# Shaping a minibinder against a DUF3768 protein

An exposed strand edge beside a helix poses a double chemical problem. Its backbone groups need hydrogen-bond partners to replace the water they lose, while the nonpolar side chains next door need a surface of matching shape. Such a site, bordered by arginines and loops, was presented by the DUF3768 domain-containing protein from the Rhizobium/Agrobacterium group. All structures and binding effects described here were computed, and none was measured.

Target sequence: MIDEERTRRIRDLNDELRINGRSLNGSMVAMGQLGQEDREKIIRVYRAAAAFDEWPEGDDPYREHDFGKFDVDGESFIFKIDYYSLDEMHGSEHPEDQNTTIRVMTLMYAEDY

Starting minibinder, 63 residues: NEKHRKIAEDIIEKNEEITLKELKKRAGGEEEDAKAVYKMLLGYPPIIVVEKDGEITLVPVPQ

The two are predicted to dock like this:
């Protein structure tokens, strides 16, 4: 019902950040071991995340497109999207509302998750 | 302001990573100067934020 529409809205906002690399109140962070790699490697991992399209049909636990695992050159990485209120002290209660939500995509080696 | 815009354009044109400390130094030495340049950068190339050796680094993504 309204939950399905809310999920679609969240998914579209998450896809906008991941695929385009920017969105209102959105940011991207490379953490852990990945953050210590050279810039060419970090960018290569981001581009793989942006190209990720391995979404399962049917009952998908990540229907919001807020998590995915992928390989780059034989190494495994993840992207994960988290939501915060504008004061950054709390999780957002309305991730479907881009104007009141800070959306952060984190890239990291899967083993650092 | 015009100084801040020119710095942002130079970072985009060179497509090189820059530490937040170096950005602050180039922009005028004040925290507000660095914030102004950073906000301009968010409008054009995608930026990946990393922490290297305790220092925040901005990594532009080439289009």
């Amino acid at each position: 019902m309204i939950d399905e529409e809310r999920t679609r809205r969240i998914r579209d906002l998450n896809d906008e950040l991941r695929i385009n690399g920017r969105s209102l109140n959105g940011s991207m962070v490379a953490m852990g071991q990945l953050g210590q790699e050279d810039r060419e490697k970090i960018i290569r991992v981001y581009r793989a995340a942006a190209a990720f399209d391995e979404w399962p049909e049917g009952d998908d636990p990540y229907r919001e497109h807020d998590f995915g695992k992928f390989d780059v050159d034989g190494e495994s990485f993840i992207f994960k999207i988290d939501y915060y209120s504008l004061d950054e002290m709390h999780g957002s209660e309305h991730p479907e509302d881009q104007n009141t939500t800070i959306r952060v995509m984190t890239l990291m080696y899967a083993e650092d998750y | 302001n015009e100084k801040h815009r020119k710095i942002a354009e130079d970072i985009i044109e060179k497509n090189e990573e820059i530490t937040l400390k170096e950005l602050k130094k180039r922009a005028g030495g004040e925290e507000e100067d660095a914030k102004a340049v950073y906000k301009m950068l968010l409008g054009y190339p995608p930026i990946i934020v990393v922490e290297k050796d305790g220092e925040i680094t901005l990594v532009p993504v080439p289009q």

In the starting model, the binder's first strand paired through V49 with the backbone of target M28 and A30. Binder I48, V59, V61 and P62 covered the target helix bearing R39, I42, I43, Y46 and R47, and the binder loop around P46 lay beside target G21 and R22. Each mutant was made from, and compared with, the working design, meaning the best one found up to that point.

## The binder's third helix and its contact face

The binder swap Y38L left predicted binding essentially unchanged. Neither tyrosine nor leucine at this position in the third helix made lasting contact with the target, so the ring apparently contributed little to the interface. The swap was not kept.

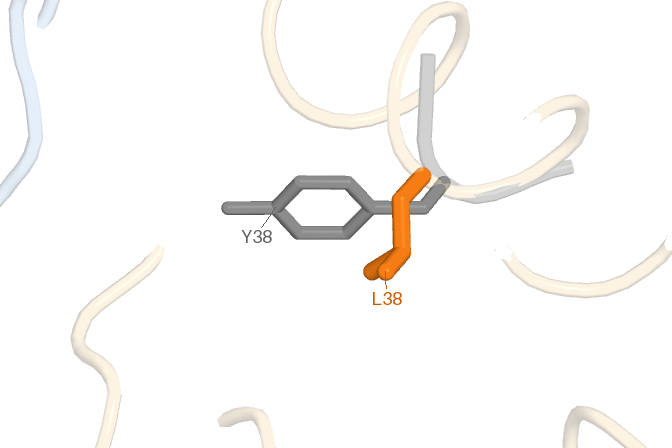
Binder swap Y38L is shown with the old side chain gray and the new one orange; target residues, blue in these close-ups, are too distant to be drawn here. Dashes in these pictures mark polar contacts in a single prediction; a bond that most other predictions lack is treated as absent in the text.

The mutant combining G43Q, Y44V and V59E ranked worse. Binder position 43 still only grazed target R22, and valine at 44 preserved the backbone hydrogen bond to it. Glutamate at 59, on the second strand, stayed against target R39 but left I43, while binder I48 lost target M28 and V29. Poorer nonpolar coverage may explain the loss, though no one swap could be blamed.

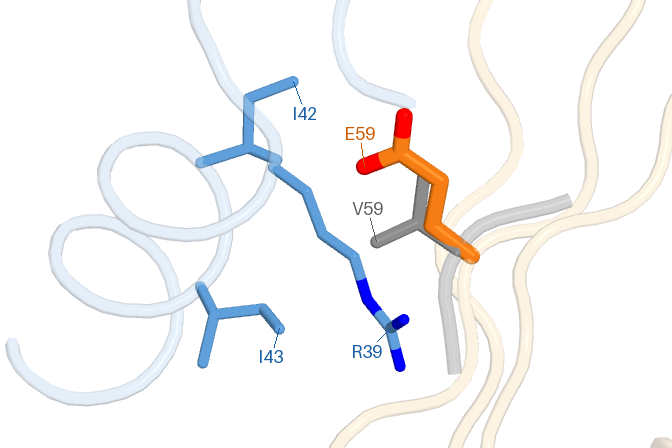
Binder swap V59E is shown with target R39, I42 and I43.

Together, the loop swaps P45K, V61Y and P62Y made no appreciable difference to predicted binding. Lysine at 45 remained at the fringe of target R22. Tyrosine at 61 kept target I43 and exchanged Y46 for M28, while tyrosine at 62 lost I43 but retained its backbone bond to target R47. These changes may have balanced others nearby, and the starting design stayed in place.

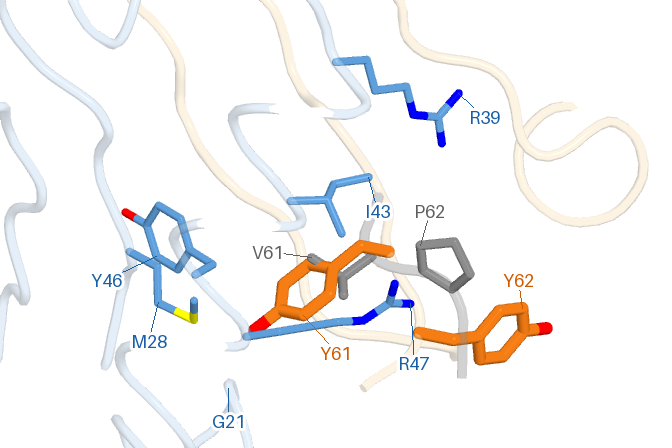
Binder swaps V61Y and P62Y are shown with target residues including M28, I43, Y46 and R47.

## The binder's strands and the adjoining loop

I48L, V50Y and P62M gave a predicted loss. On the first strand, leucine at 48 gave up target V29 and A30 and reached I43, and tyrosine at 50 added target I42. Methionine at 62 lost target I43, as did binder V59. The new side chains could all make nonpolar contacts, which suggested that shape mattered as well as hydrophobicity.

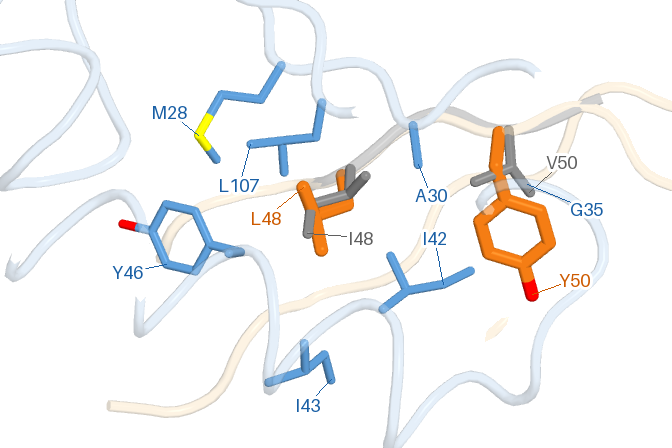
Binder swaps I48L and V50Y are shown with target residues including M28, A30, G35, I42 and Y46.

V49F ranked level with the working design and was not adopted. Phenylalanine preserved the backbone pairing with target M28 and A30 and laid its ring against S27 and V29. However, binder I48 lost target V29 and A30, so the ring seemed to redistribute packing without a net benefit.

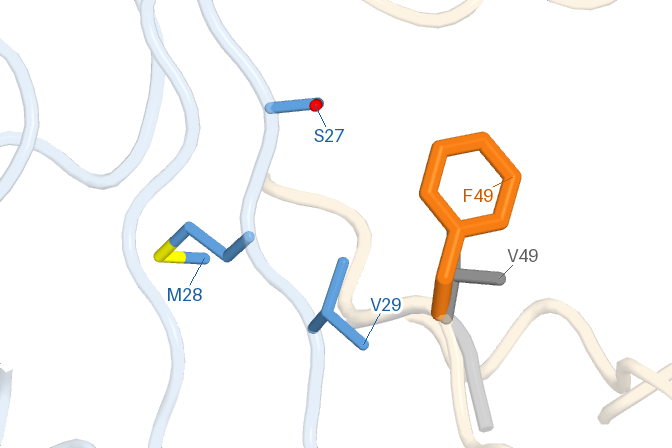
Binder swap V49F is shown with target S27, M28 and V29.

With V59E alone, predicted binding was about the same, and valine was retained. Glutamate formed a salt bridge with target R39 at the expense of contact with I43, plausibly an even trade, since exposed charges are already well solvated. This swap by itself therefore did not account for the loss seen when it accompanied G43Q and Y44V.

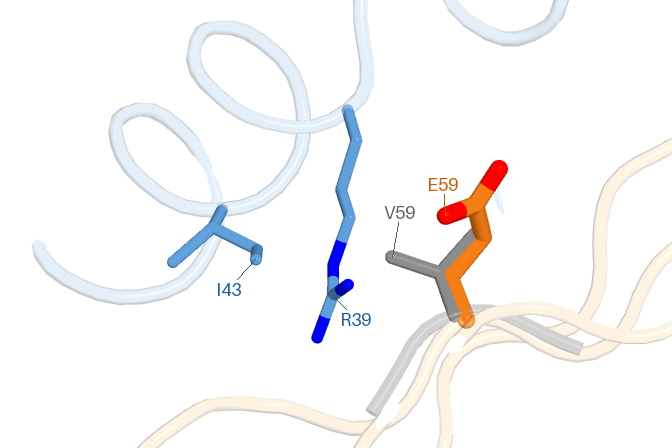
Binder swap V59E is shown with target R39 and I43.

The combination Y44F, P46G and V50T produced a large predicted gain and became the working design. Proline at 46 had rested against target G21, whereas glycine, which has the amide hydrogen that proline lacks, made a backbone-to-backbone hydrogen bond with it. Valine at 50 had touched target A30 and G35, and threonine, similar in shape but bearing a hydroxyl, hydrogen-bonded to their backbone. Phenylalanine at 44 lost the backbone bond to target R22, although binder P45 now leaned on that arginine. Satisfying the target's backbone probably drove the gain, but this mutant did not separate the contributions.

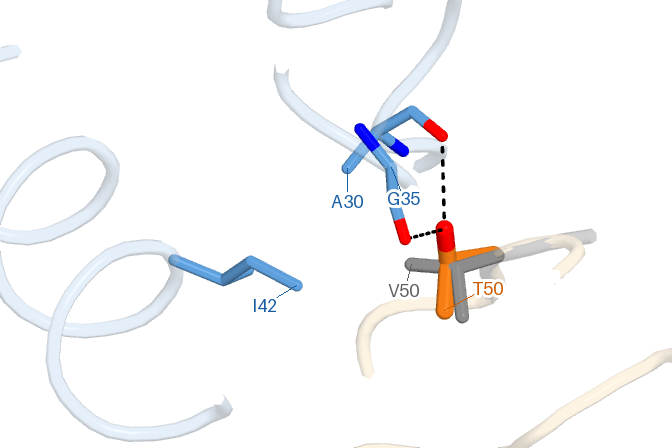
Binder swap V50T is shown with target A30, G35 and I42.

The combination G43P, V49A and K52E was strongly disfavored by the calculation. The original residues had hydrogen-bonded to target R22, to M28 and A30, and to E37, respectively. The mutant could not be placed reliably on the target, leaving no new contacts to interpret. Proline in a helix, a weaker strand former at 49 and a negative charge near target E37 and D38 were all possible causes.

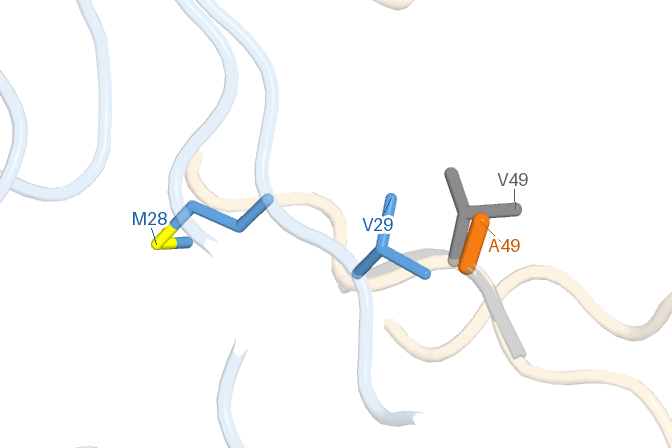
Binder swap V49A is shown with target M28 and V29.

V49Y ranked far worse. Its pairing with target M28 and A30 survived, but the backbone bonds from binder G43 to target R22 and from binder P60 to target R39 disappeared. These changes did not clearly explain so large a loss. Phenylalanine had been tolerated here in the starting design, so either the hydroxyl or the altered background may have mattered.

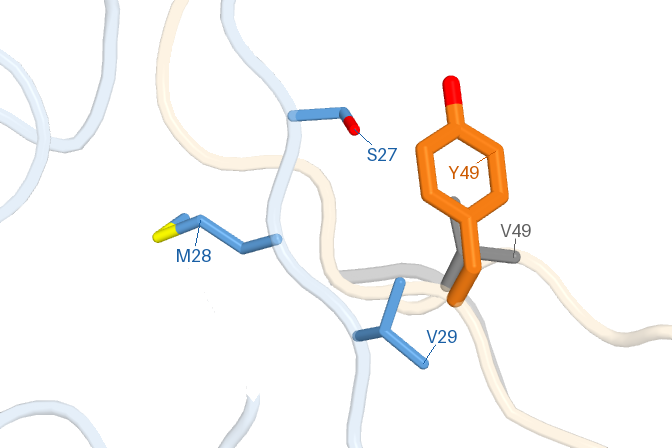
Binder swap V49Y is shown with target S27, M28 and V29.

## Along the target helix

V59L was neutral in the calculation and was not carried forward. Leucine kept target R39 and I43 and extended to I42. Elsewhere, binder E17 left target R39, binder I48 left target V29, and binder T50 lost its bond to target A30, perhaps cancelling the added packing.

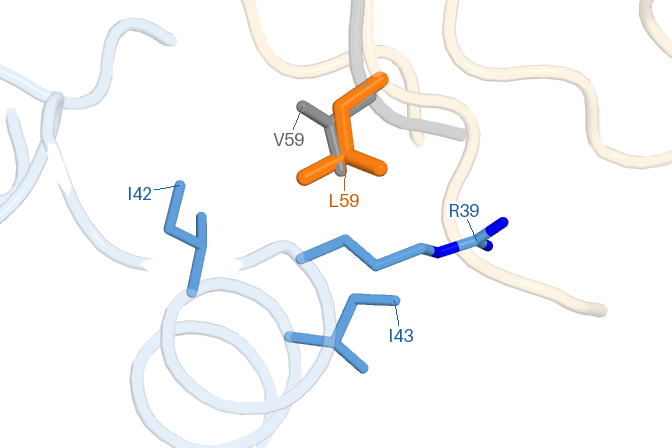
Binder swap V59L is shown with target R39, I42 and I43.

V59I improved predicted binding and joined the working design. Isoleucine also added target I42 to R39 and I43, although binder I48 lost target V29 and A30, and binder G43 lost its bond to target R22. Since leucine had reached the same partners, reach alone was not the explanation. Isoleucine keeps valine's β-branching, which suits a strand, and may have supplied extra nonpolar surface in a better geometry.

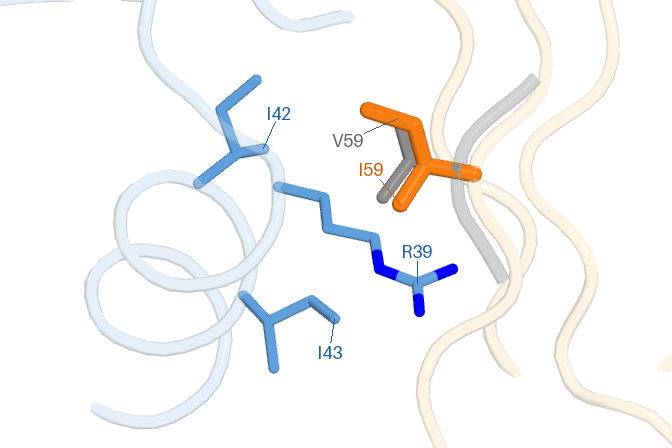
Binder swap V59I is shown with target R39, I42 and I43.

Predicted binding was reduced by the loop swaps N15Y, E17K and P62A. Binder N15 had made a backbone hydrogen bond to target R39 and E17 had lain against it, but neither replacement held a stable contact, and lysine may have been repelled. The binder shifted on the target, taking position 62 from target I43 and R47 over to G21 and R22. The mutant had apparently loosened its hold on the helix.

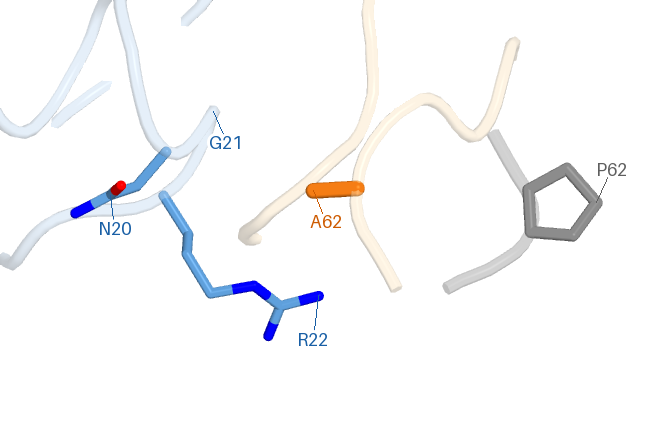
Binder swap P62A is shown with target N20, G21 and R22, with the old binder laid onto the new pose.

E17W, P45E and I48M brought a large predicted loss. Tryptophan at 17 still met target R39, but glutamate at 45 hardly reached R22, despite their opposite charges. Methionine at 48 gained target V29, A30 and L107 while leaving I42. Binder G46 lost its bond to target G21, and binder I59 came off target I42 and I43. The flexible methionine's wider reach evidently did not offset the combined disruption.

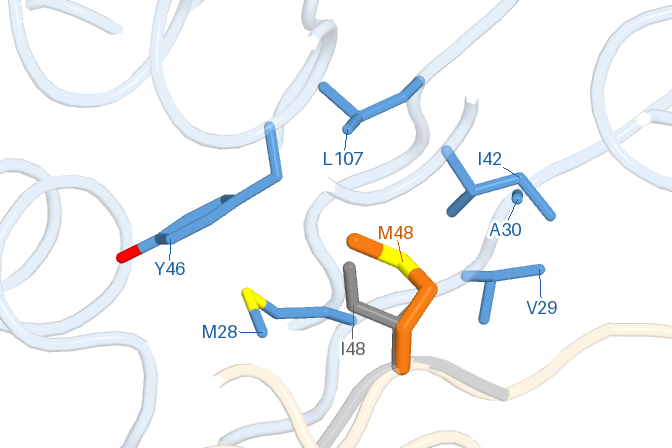
Binder swap I48M is shown with target M28, V29, A30, I42, Y46 and L107.

The calculation strongly disfavored P62Q. Proline had sat against target I43 with a backbone hydrogen bond to R47, whereas glutamine merely brushed target N20. Binder I59 also lost target I42 and I43. The rigid ring probably helped seat the binder's tail on the helix, although tyrosine, which kept the R47 bond, had been tolerated in an earlier combination.

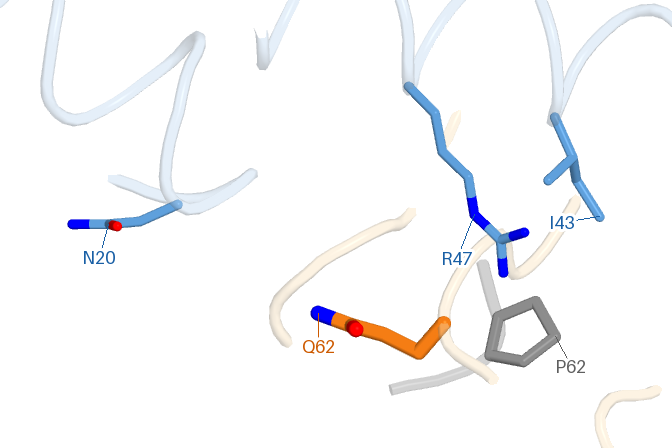
Binder swap P62Q is shown with target N20, I43 and R47.

## Around the target loops and in the binder's first helix

The mutant carrying E17D, G46S and V49R ranked far worse. Aspartate at 17 added a salt bridge to target R39, serine at 46 kept the bond to target G21 and added one to the N20 backbone, and arginine at 49 maintained strand pairing while touching target V29. The contacts did not explain the result, though loop strain or the cost of desolvating polar groups might have contributed.

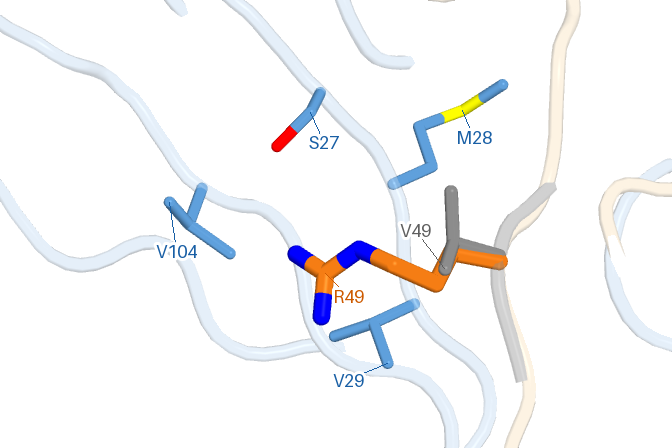
Binder swap V49R is shown with target S27, M28, V29 and V104.

I12V left predicted binding unchanged and was set aside. This position in the binder's first helix had no persistent target contact before or after, so removing a methyl group apparently mattered little to the interface.

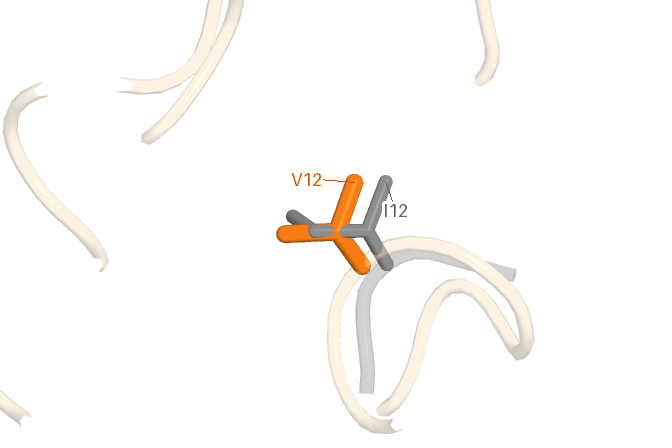
Binder swap I12V is shown, with no target residue near enough to draw.

G46P caused a large predicted loss. Restoring proline replaced the backbone hydrogen bond to target G21 with simple packing, and binder P45 came away from target R22. This reversal isolated one swap from the earlier Y44F, P46G and V50T combination and showed that glycine mattered, probably through its amide hydrogen and conformational freedom.

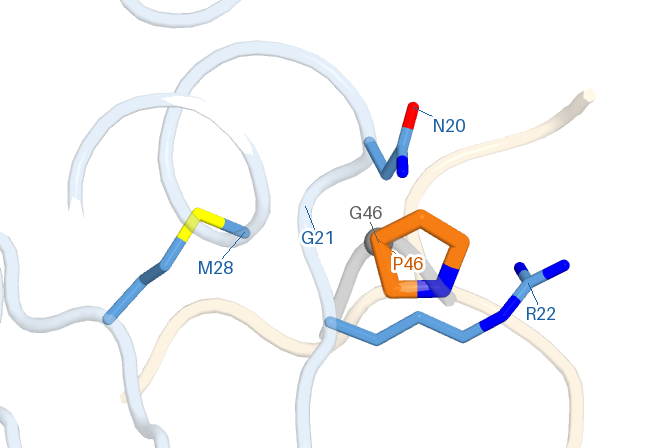
Binder swap G46P is shown with target N20, G21, R22 and M28.

K52G was disfavored by the calculation. Lysine on the first strand had hydrogen-bonded to the backbone of target E37, while glycine only skimmed Q36. Binder T50 also lost its bonds to target A30 and G35, suggesting that lysine helped hold this stretch of strand in position.

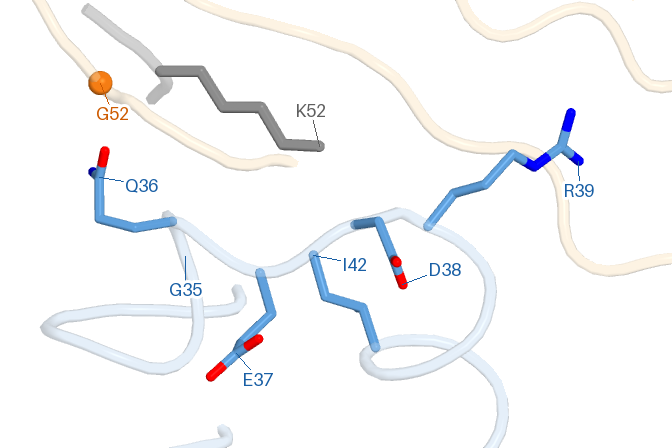
Binder swap K52G is shown with target G35, Q36, E37, D38, R39 and I42.

## The whole interface

The best design carried Y44F, P46G, V50T and V59I. It ranked far better than the start, and its interface was predicted with confidence.

Final sequence: NEKHRKIAEDIIEKNEEITLKELKKRAGGEEEDAKAVYKMLLGFPGIIVTEKDGEITLIPVPQ

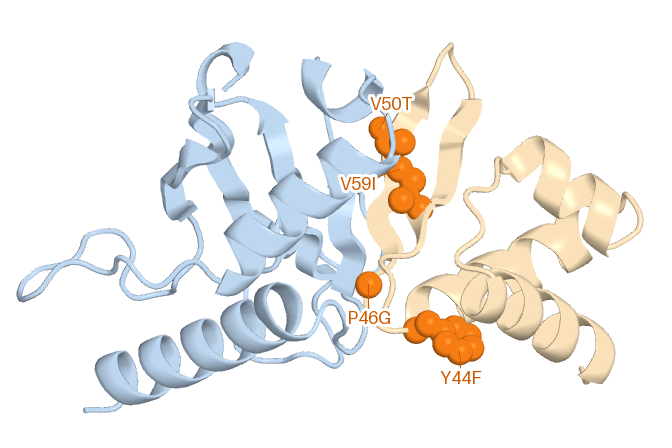
The final complex is shown with the target pale blue, the binder pale orange and the side chains that differ from the start as orange spheres.

The predictions favored a binder that satisfied the target's exposed backbone. That meant glycine at binder position 46 facing target G21, valine at 49 pairing with target M28 and A30, and lysine at 52 reaching target E37. Threonine at 50 offered a small hydroxyl-bearing side chain to target A30 and G35, though its benefit was never isolated.

Against the target helix, the calculation preferred closely fitted nonpolar side chains: isoleucine at binder position 59 and proline at 62, supported by isoleucine at 48 and valine at 61. Binder N15 and E17 flanked target R39, but like positions 48 and 61 they were varied only in combinations.

The predictions argued most directly against proline at binder position 46, tyrosine at 49, glycine at 52 and glutamine at 62. They showed no net reward for mutants that added aromatic bulk or a salt bridge to target R39. What they favored was backbone hydrogen bonding along the target's strand and loops, together with snug packing on its helix.